# Variants of a minibinder against MraZ

The target is the bacterial transcriptional regulator MraZ.

Target sequence: MLLGTYPAKLAVNHRTSIPAPLRRELGEEIIIAKWYEGCLVLVGKSEFDALLTRIRGEKGLITQPVRGSEHFIFTSAYEVEMDAQGRMVIPESLIAYGGFGEDVYFLGVGDRVEIWSKQAWDGKEKEIVKEAPEYIEQLTKNGK

Starting binder sequence: SREVRRAFRELAEQTAELAERMLRAGADDGTVANLFRFANIMQAELETMPASELAPLLDHLRGGQ

Folding the sequences together gives this model.
Amino acid sequence: MLLGTYPAKLAVNHRTSIPAPLRRELGEEIIIAKWYEGCLVLVGKSEFDALLTRIRGEKGLITQPVRGSEHFIFTSAYEVEMDAQGRMVIPESLIAYGGFGEDVYFLGVGDRVEIWSKQAWDGKEKEIVKEAPEYIEQLTKNGK
Amino acid sequence: SREVRRAFRELAEQTAELAERMLRAGADDGTVANLFRFANIMQAELETMPASELAPLLDHLRGGQ
């Protein structure tokens, strides 16, 4: 299970360290791609097709709105090359898409890692905190 | 103060457990991701905030709206 929020630095050569707890869960072969909401995704290569299948709803278990086309995700995907210290270089097209500066955040969200610019994450974090009472009400109602 | 931290941690863990159950059930990806992001935010606050700042946030999250 991929969990946690990890601040990191993005060097001028677009090199960044994948946080060790997340790197251990992602494994040796990692895919990086564009994701919804202007962030990037990191996922194990063996889990990438399953992830895309789930968001498409091709299993016939669509109980909620299916997200839009995943084509932009698939066509932007790269296999990550890591060094011995767990550092990777993010492709320039993905830097531009994410709007990345020097500060980034790595987020584990269960089945994948998201990479956010600090500015985009700060805004998203505020939105989530504002909506949080609804999430807590759901937990209380479910009795768990 | 220790009680506040324990309650906050429990809320974060319960949120992550709910997110996992919803993920396994094939729930909407946006909803699942937001629950994990929320759990992550709560864990980060536990590591950085004193109990005096956590208490009003916990009260808000439990029913301030």

All structures and binding outcomes here are computed predictions, with no experimental measurements behind them.

## 1. Position 40

The binder receives valine in place of Asn40, which hydrogen-bonds to the target backbone at Gly4 and Gly108. Versus the starting design, this variant is predicted to bind far worse. It has no reliable pose, probably because valine's side chain cannot form those bonds. The starting design remains the parent, the best design so far.

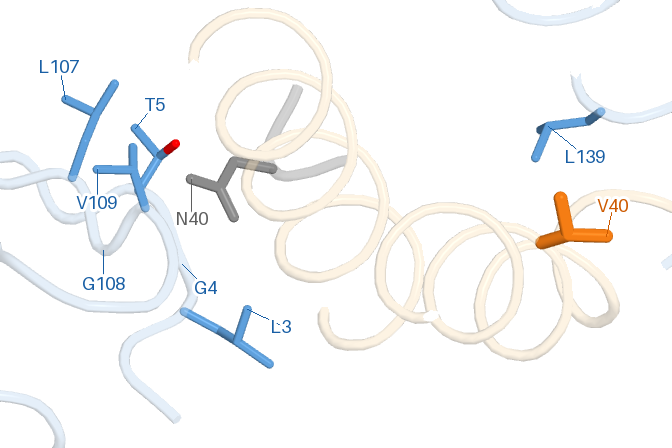
Valine (orange) in place of Asn40 (gray), overlaid on the parent's pose near target Gly4 and Gly108 (blue). In every panel, a dashed line is a polar contact in that particular model; the text counts only contacts that most of the models share.

## 2. Position 61

This variant has isoleucine in place of Leu61, a helix 3 residue that grazes target Ala132, Pro133 and Ile136. The mutation appears to improve predicted binding and is kept. Ile61 rests against target Ala132 and Ile136, and binder His60 gains a hydrogen bond to the backbone of target Val129. Isoleucine's branching may seat the helix better.

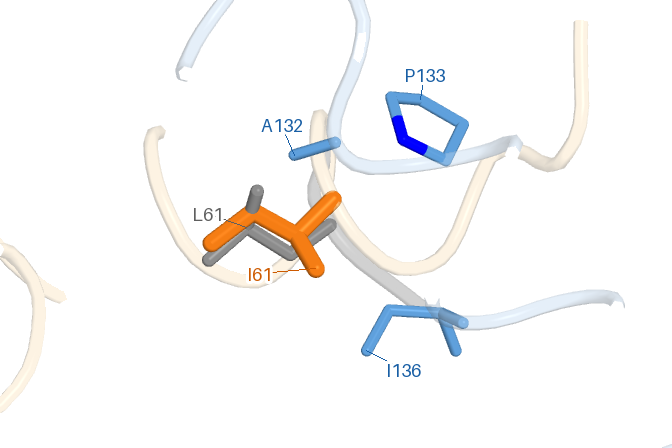
Isoleucine in place of Leu61, with target Ala132, Pro133 and Ile136.

## 3. Positions 15 and 44

Valine stands in place of both Thr15, which brushes target Ile136 and Leu139, and Ala44, which lacks a steady contact. The pair strengthens the modelled interaction and is carried forward. Val15 keeps the same light contacts, while Val44 just reaches target Thr5. Added nonpolar surface may help, but neither mutation is tested alone.

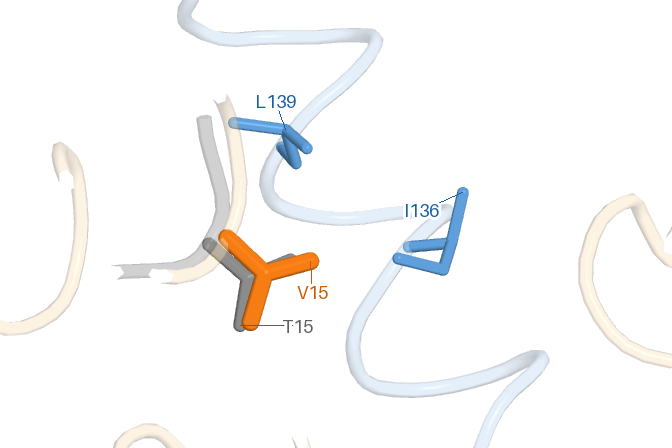
Valine in place of Thr15, with target Ile136 and Leu139.

## 4. Positions 35 and 61

The mutations are methionine in place of Leu35, which contacts target Tyr135, and glutamate in place of Ile61, which contacts target Ala132 and Ile136. Predicted binding is greatly worsened. No dependable complex emerges. A charge against a nonpolar patch is a likely cause, though methionine may contribute.

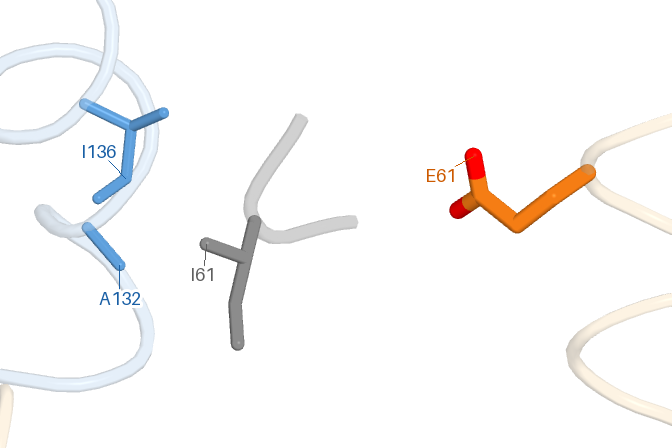
Glutamate in place of Ile61, overlaid on the parent's pose near target Ala132 and Ile136.

## 5. Positions 15 and 33

Phenylalanine goes in place of both Val15, which skims target Ile136 and Leu139, and Ala33, which skims target Val109, Arg112 and Glu114. Modelled with the target, the variant is seemingly a weaker binder. Phe15 lies against target Tyr135, Ile136 and Leu139, and Phe33 against Val109 and Arg112. Binder Leu11, Leu23 and Asp29 lose contacts, however, suggesting that the rings shift the surrounding interface.

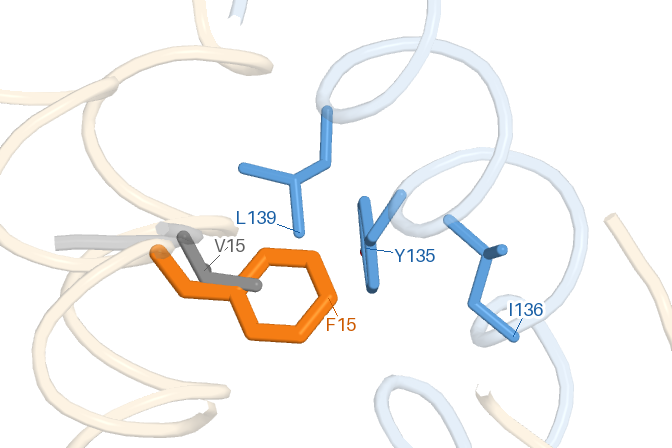
Phenylalanine in place of Val15, with target Tyr135, Ile136 and Leu139.

## 6. Positions 18 and 34

This variant combines phenylalanine in place of Leu18, which touches target Leu139, with glutamate in place of Asn34, which touches target Tyr135. Versus the parent, it is predicted to bind far worse. It cannot be placed with confidence; crowding by the ring or partial burial of the charge could be responsible.

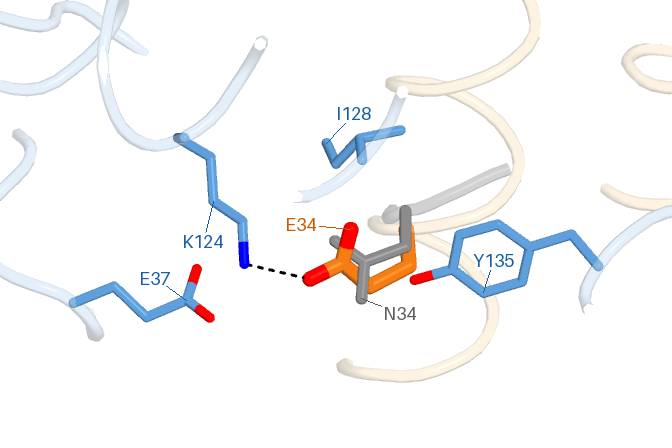
Glutamate in place of Asn34, with target Glu37, Lys124, Ile128 and Tyr135.

## 7. Position 38

Helix 2 takes leucine in place of Phe38, which sits against target Ile128, Ala132 and Tyr135. The mutation appears to improve computed binding and joins the parent. Leu38 keeps those partners, so its contacts alone do not explain the gain. A smaller side chain may let the helix settle, consistent with binder Ile41 now reaching target Val129.

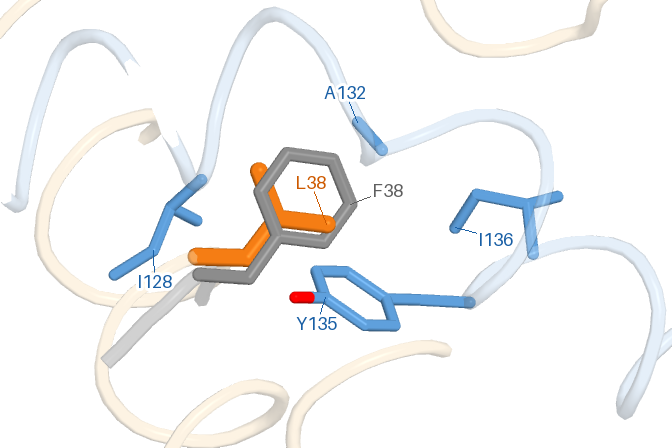
Leucine in place of Phe38, with target Ile128, Ala132, Tyr135 and Ile136.

## 8. Positions 37 and 45

The binder carries tyrosine in place of Arg37 and lysine in place of Glu45. Arg37 forms salt bridges with target Glu37 and Glu114 and touches Trp121 and Ile128, close to the positive Arg112 and Lys124. Glu45 lies near target Glu125. Together the mutations strengthen the predicted interaction, and both are retained.

Tyr37 hydrogen-bonds to target Glu114 and nestles among Leu107, Val109, Trp121, Lys124 and Ile128. Lys45 forms a salt bridge with target Glu125. Broader packing and less charge repulsion plausibly help, although the two contributions cannot be separated.

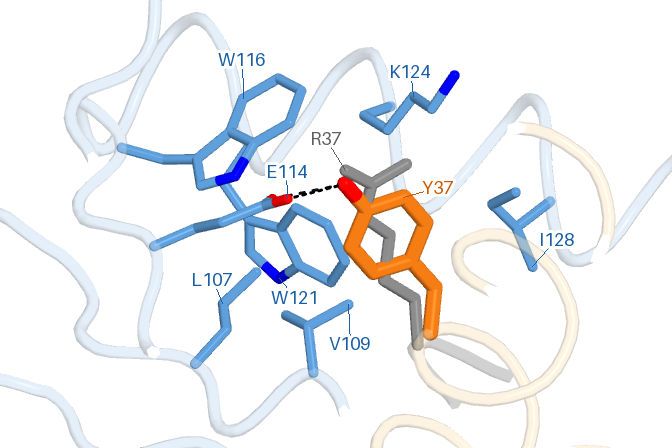
Tyrosine in place of Arg37, with target Leu107, Val109, Glu114 and Trp121.

## 9. Position 29

Here glutamate is in place of Asp29, which pairs with target Arg54 and Arg112 and touches Ile55. Predicted binding is about steady, and the parent stands. Glu29 keeps target Arg112 and Ile55, loses the Arg54 bridge and approaches the like-charged Glu114. The site seems to tolerate either acid.

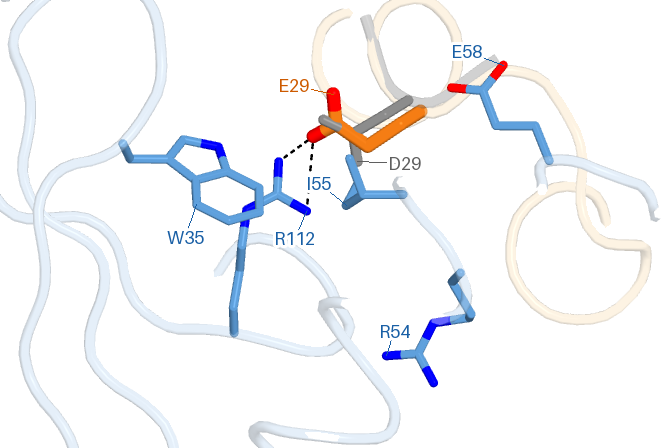
Glutamate in place of Asp29, with target Arg54, Ile55 and Arg112.

## 10. Positions 23 and 27

The mutations are serine in place of Leu23, which leans on target Arg54, Gly110 and Asp111, and isoleucine in place of Ala27, a loop residue grazing target Arg54 and Glu58. The modelled variant is seemingly a weaker binder. Neither new residue holds a steady contact, so the loss of leucine's packing probably goes uncompensated.

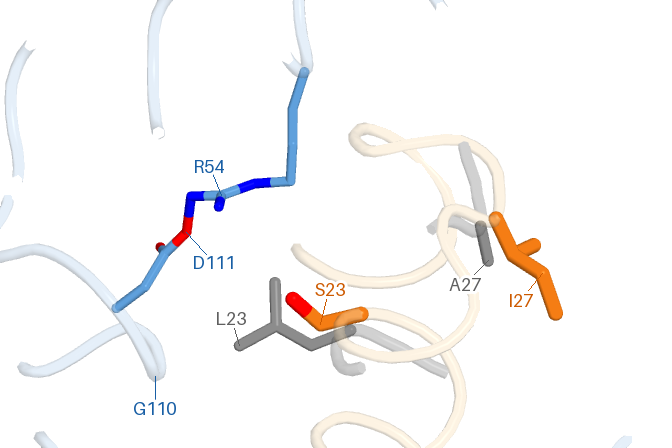
Serine in place of Leu23 and isoleucine in place of Ala27, with target Arg54, Gly110 and Asp111.

## 11. Positions 29 and 38

This variant has methionine in place of Asp29, the partner of target Arg54 and Arg112, and arginine in place of Leu38, which contacts target Ile128, Ala132, Tyr135 and Ile136. Versus the parent, it is expected to bind far worse. No credible pose is found. Removing salt bridges and putting a charge into a hydrophobic patch could each be costly.

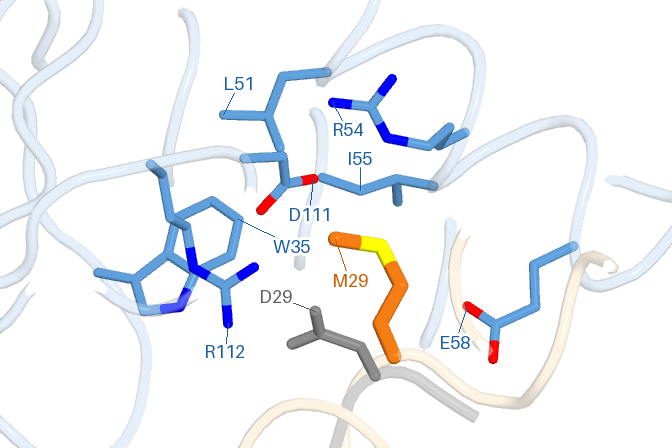
Methionine in place of Asp29, with target Arg54, Ile55 and Arg112.

## 12. Positions 36 and 60

Proline goes in place of Phe36, and isoleucine in place of His60. Phe36 covers target Met1, Leu3, Val109 and Gly110; His60 hydrogen-bonds to target Val129 and touches Pro133. The pair appears to impair predicted binding severely. Pro36 retains only target Val109, and Ile60 makes glancing contacts without the hydrogen bond. Beyond these losses, proline may distort helix 2.

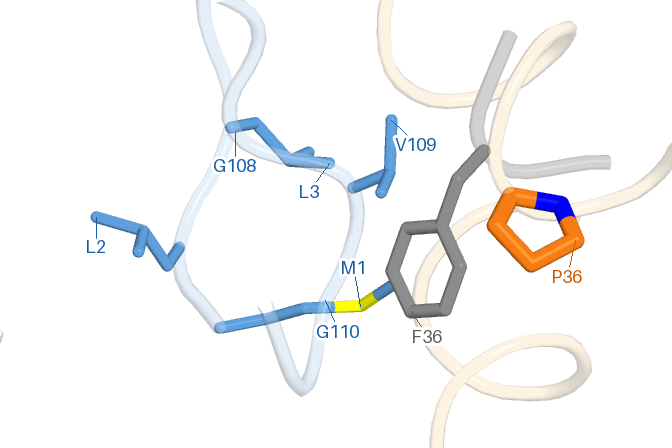
Proline in place of Phe36, with target Met1, Leu3, Val109 and Gly110.

## 13. Positions 14 and 16

Helix 1 takes tyrosine in place of Gln14, which touches target Leu139, and leucine in place of Ala16, which has no regular partner. The pair leaves the computed interaction essentially unchanged and is not kept. Tyr14 meets target Thr140 and Leu16 meets target Leu3, while binder Ile61 loses target Ile136. Gains and losses may cancel.

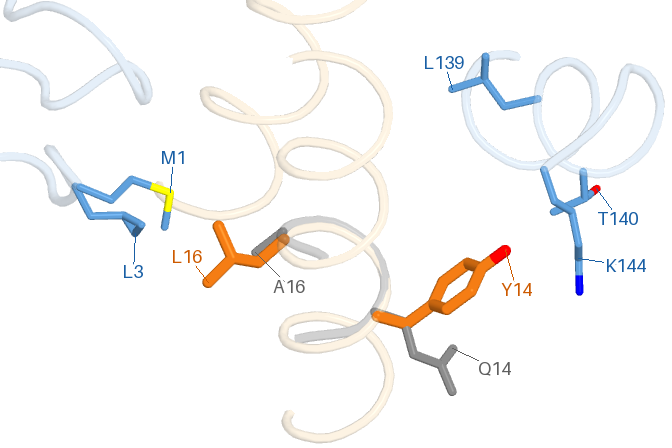
Tyrosine in place of Gln14 and leucine in place of Ala16, with target Leu3, Leu139 and Thr140.

## 14. Positions 60 and 63

The binder has tyrosine in place of His60, which bonds to the backbone of target Val129, and leucine in place of Gly63, which brushes target Pro133. Predicted binding holds roughly steady, so the parent stays. Tyr60 hydrogen-bonds to the backbone of target Lys130 instead, perhaps an even exchange, and Leu63 makes no lasting contact.

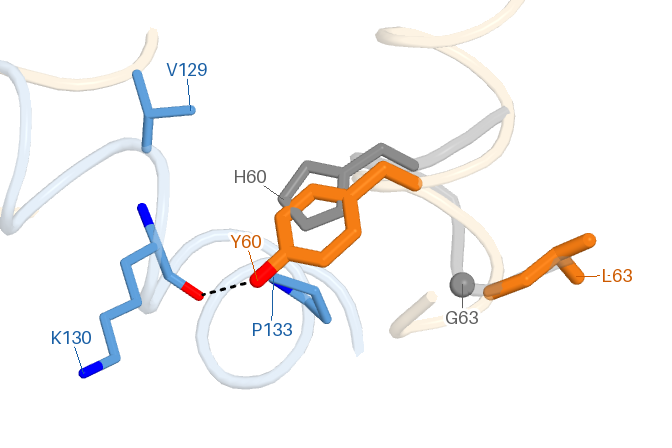
Tyrosine in place of His60 and leucine in place of Gly63, with target Val129, Lys130 and Pro133.

## 15. Position 28

Asparagine stands in place of Asp28, a loop residue lying against the like-charged target Glu58. Modelled in complex, the variant is seemingly no different as a binder and is not adopted. Asn28 only grazes target Val66. Any relief from repulsion may be offset by lost contact.

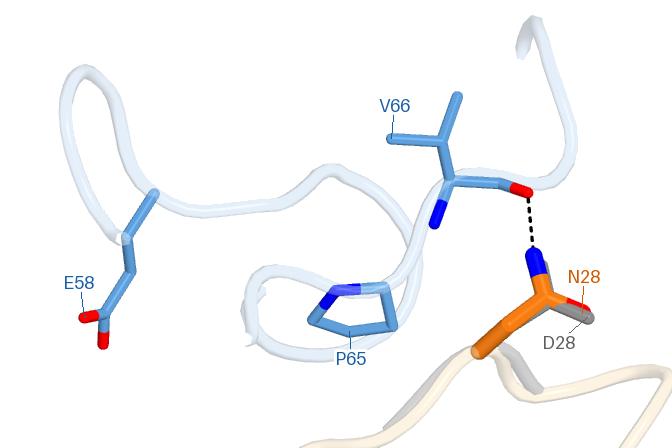
Asparagine in place of Asp28, with target Glu58, Pro65 and Val66.

## 16. Positions 36 and 37

The mutations are aspartate in place of Phe36 and asparagine in place of Tyr37. The first ring contacts target Met1, Leu3, Val109 and Gly110, and the second the patch around target Glu114 and Trp121. Versus the parent, the variant is predicted to bind far worse. It adopts no well-defined pose, presumably because small polar side chains cannot replace the aromatic packing.

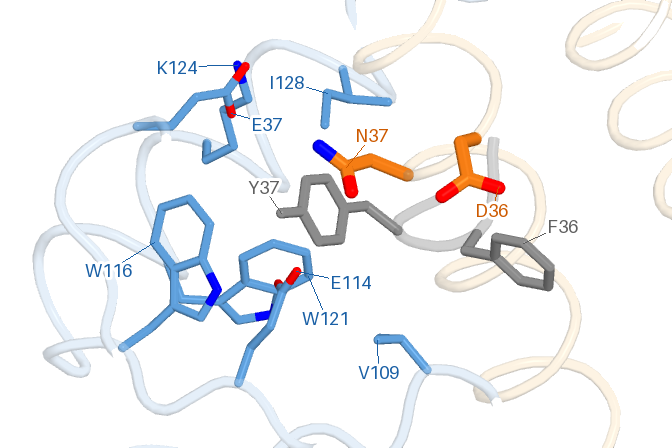
Asparagine in place of Tyr37 and aspartate in place of Phe36, with target Val109, Glu114 and Trp121.

## 17. Positions 37 and 61

This variant has leucine in place of Tyr37, whose target partners include Glu114, Trp121 and Ile128, and tyrosine in place of Ile61, which contacts target Ala132 and Ile136. The pair appears to impair modelled binding. Leu37 keeps much of the packing but loses target Ile128 and the Glu114 hydrogen bond, and binder Lys45 loses its salt bridge. These losses may explain the decline, although Tyr61, with unchanged partners, could also contribute.

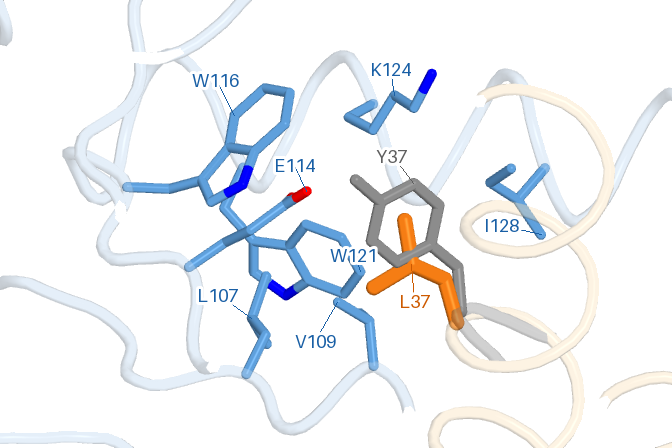
Leucine in place of Tyr37, with target Leu107, Glu114, Trp121 and Ile128.

## Overall design and target preferences

The best design carries Val15, Tyr37, Leu38, Val44, Lys45 and Ile61, from variants 2, 3, 7 and 8. It has a confidently modelled interface and is predicted to bind far better than the starting design.

Final binder sequence: SREVRRAFRELAEQVAELAERMLRAGADDGTVANLFYLANIMQVKLETMPASELAPLLDHIRGGQ

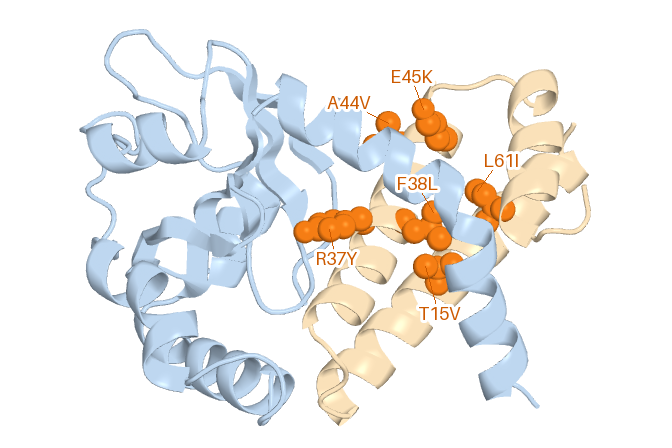
The final complex, with the target pale blue, the binder pale orange and side chains that differ from the start as orange spheres.

The predictions favor an interface centred on binder helix 2. Asn40 supplies hydrogen bonds to the target backbone, Phe36 and Tyr37 supply aromatic packing, and Tyr37 also bonds to target Glu114. Charge is matched by an acid at position 29, near target Arg112, and probably by lysine at 45, opposite target Glu125. Medium-sized aliphatic residues suit binder positions 23, 38 and 61, and valines at 15 and 44 are favored as a pair. Positions 14, 16, 28, 60 and 63 tolerate some change.

The predictions disfavor valine at binder position 40. Less certainly, because the mutations come in pairs, they argue against charges at 36, 38 or 61, proline within helix 2, and loss of Leu23, Tyr37 or the acid at 29. Phenylalanines at both 15 and 33, or Phe18 combined with Glu34, also fare poorly in the models.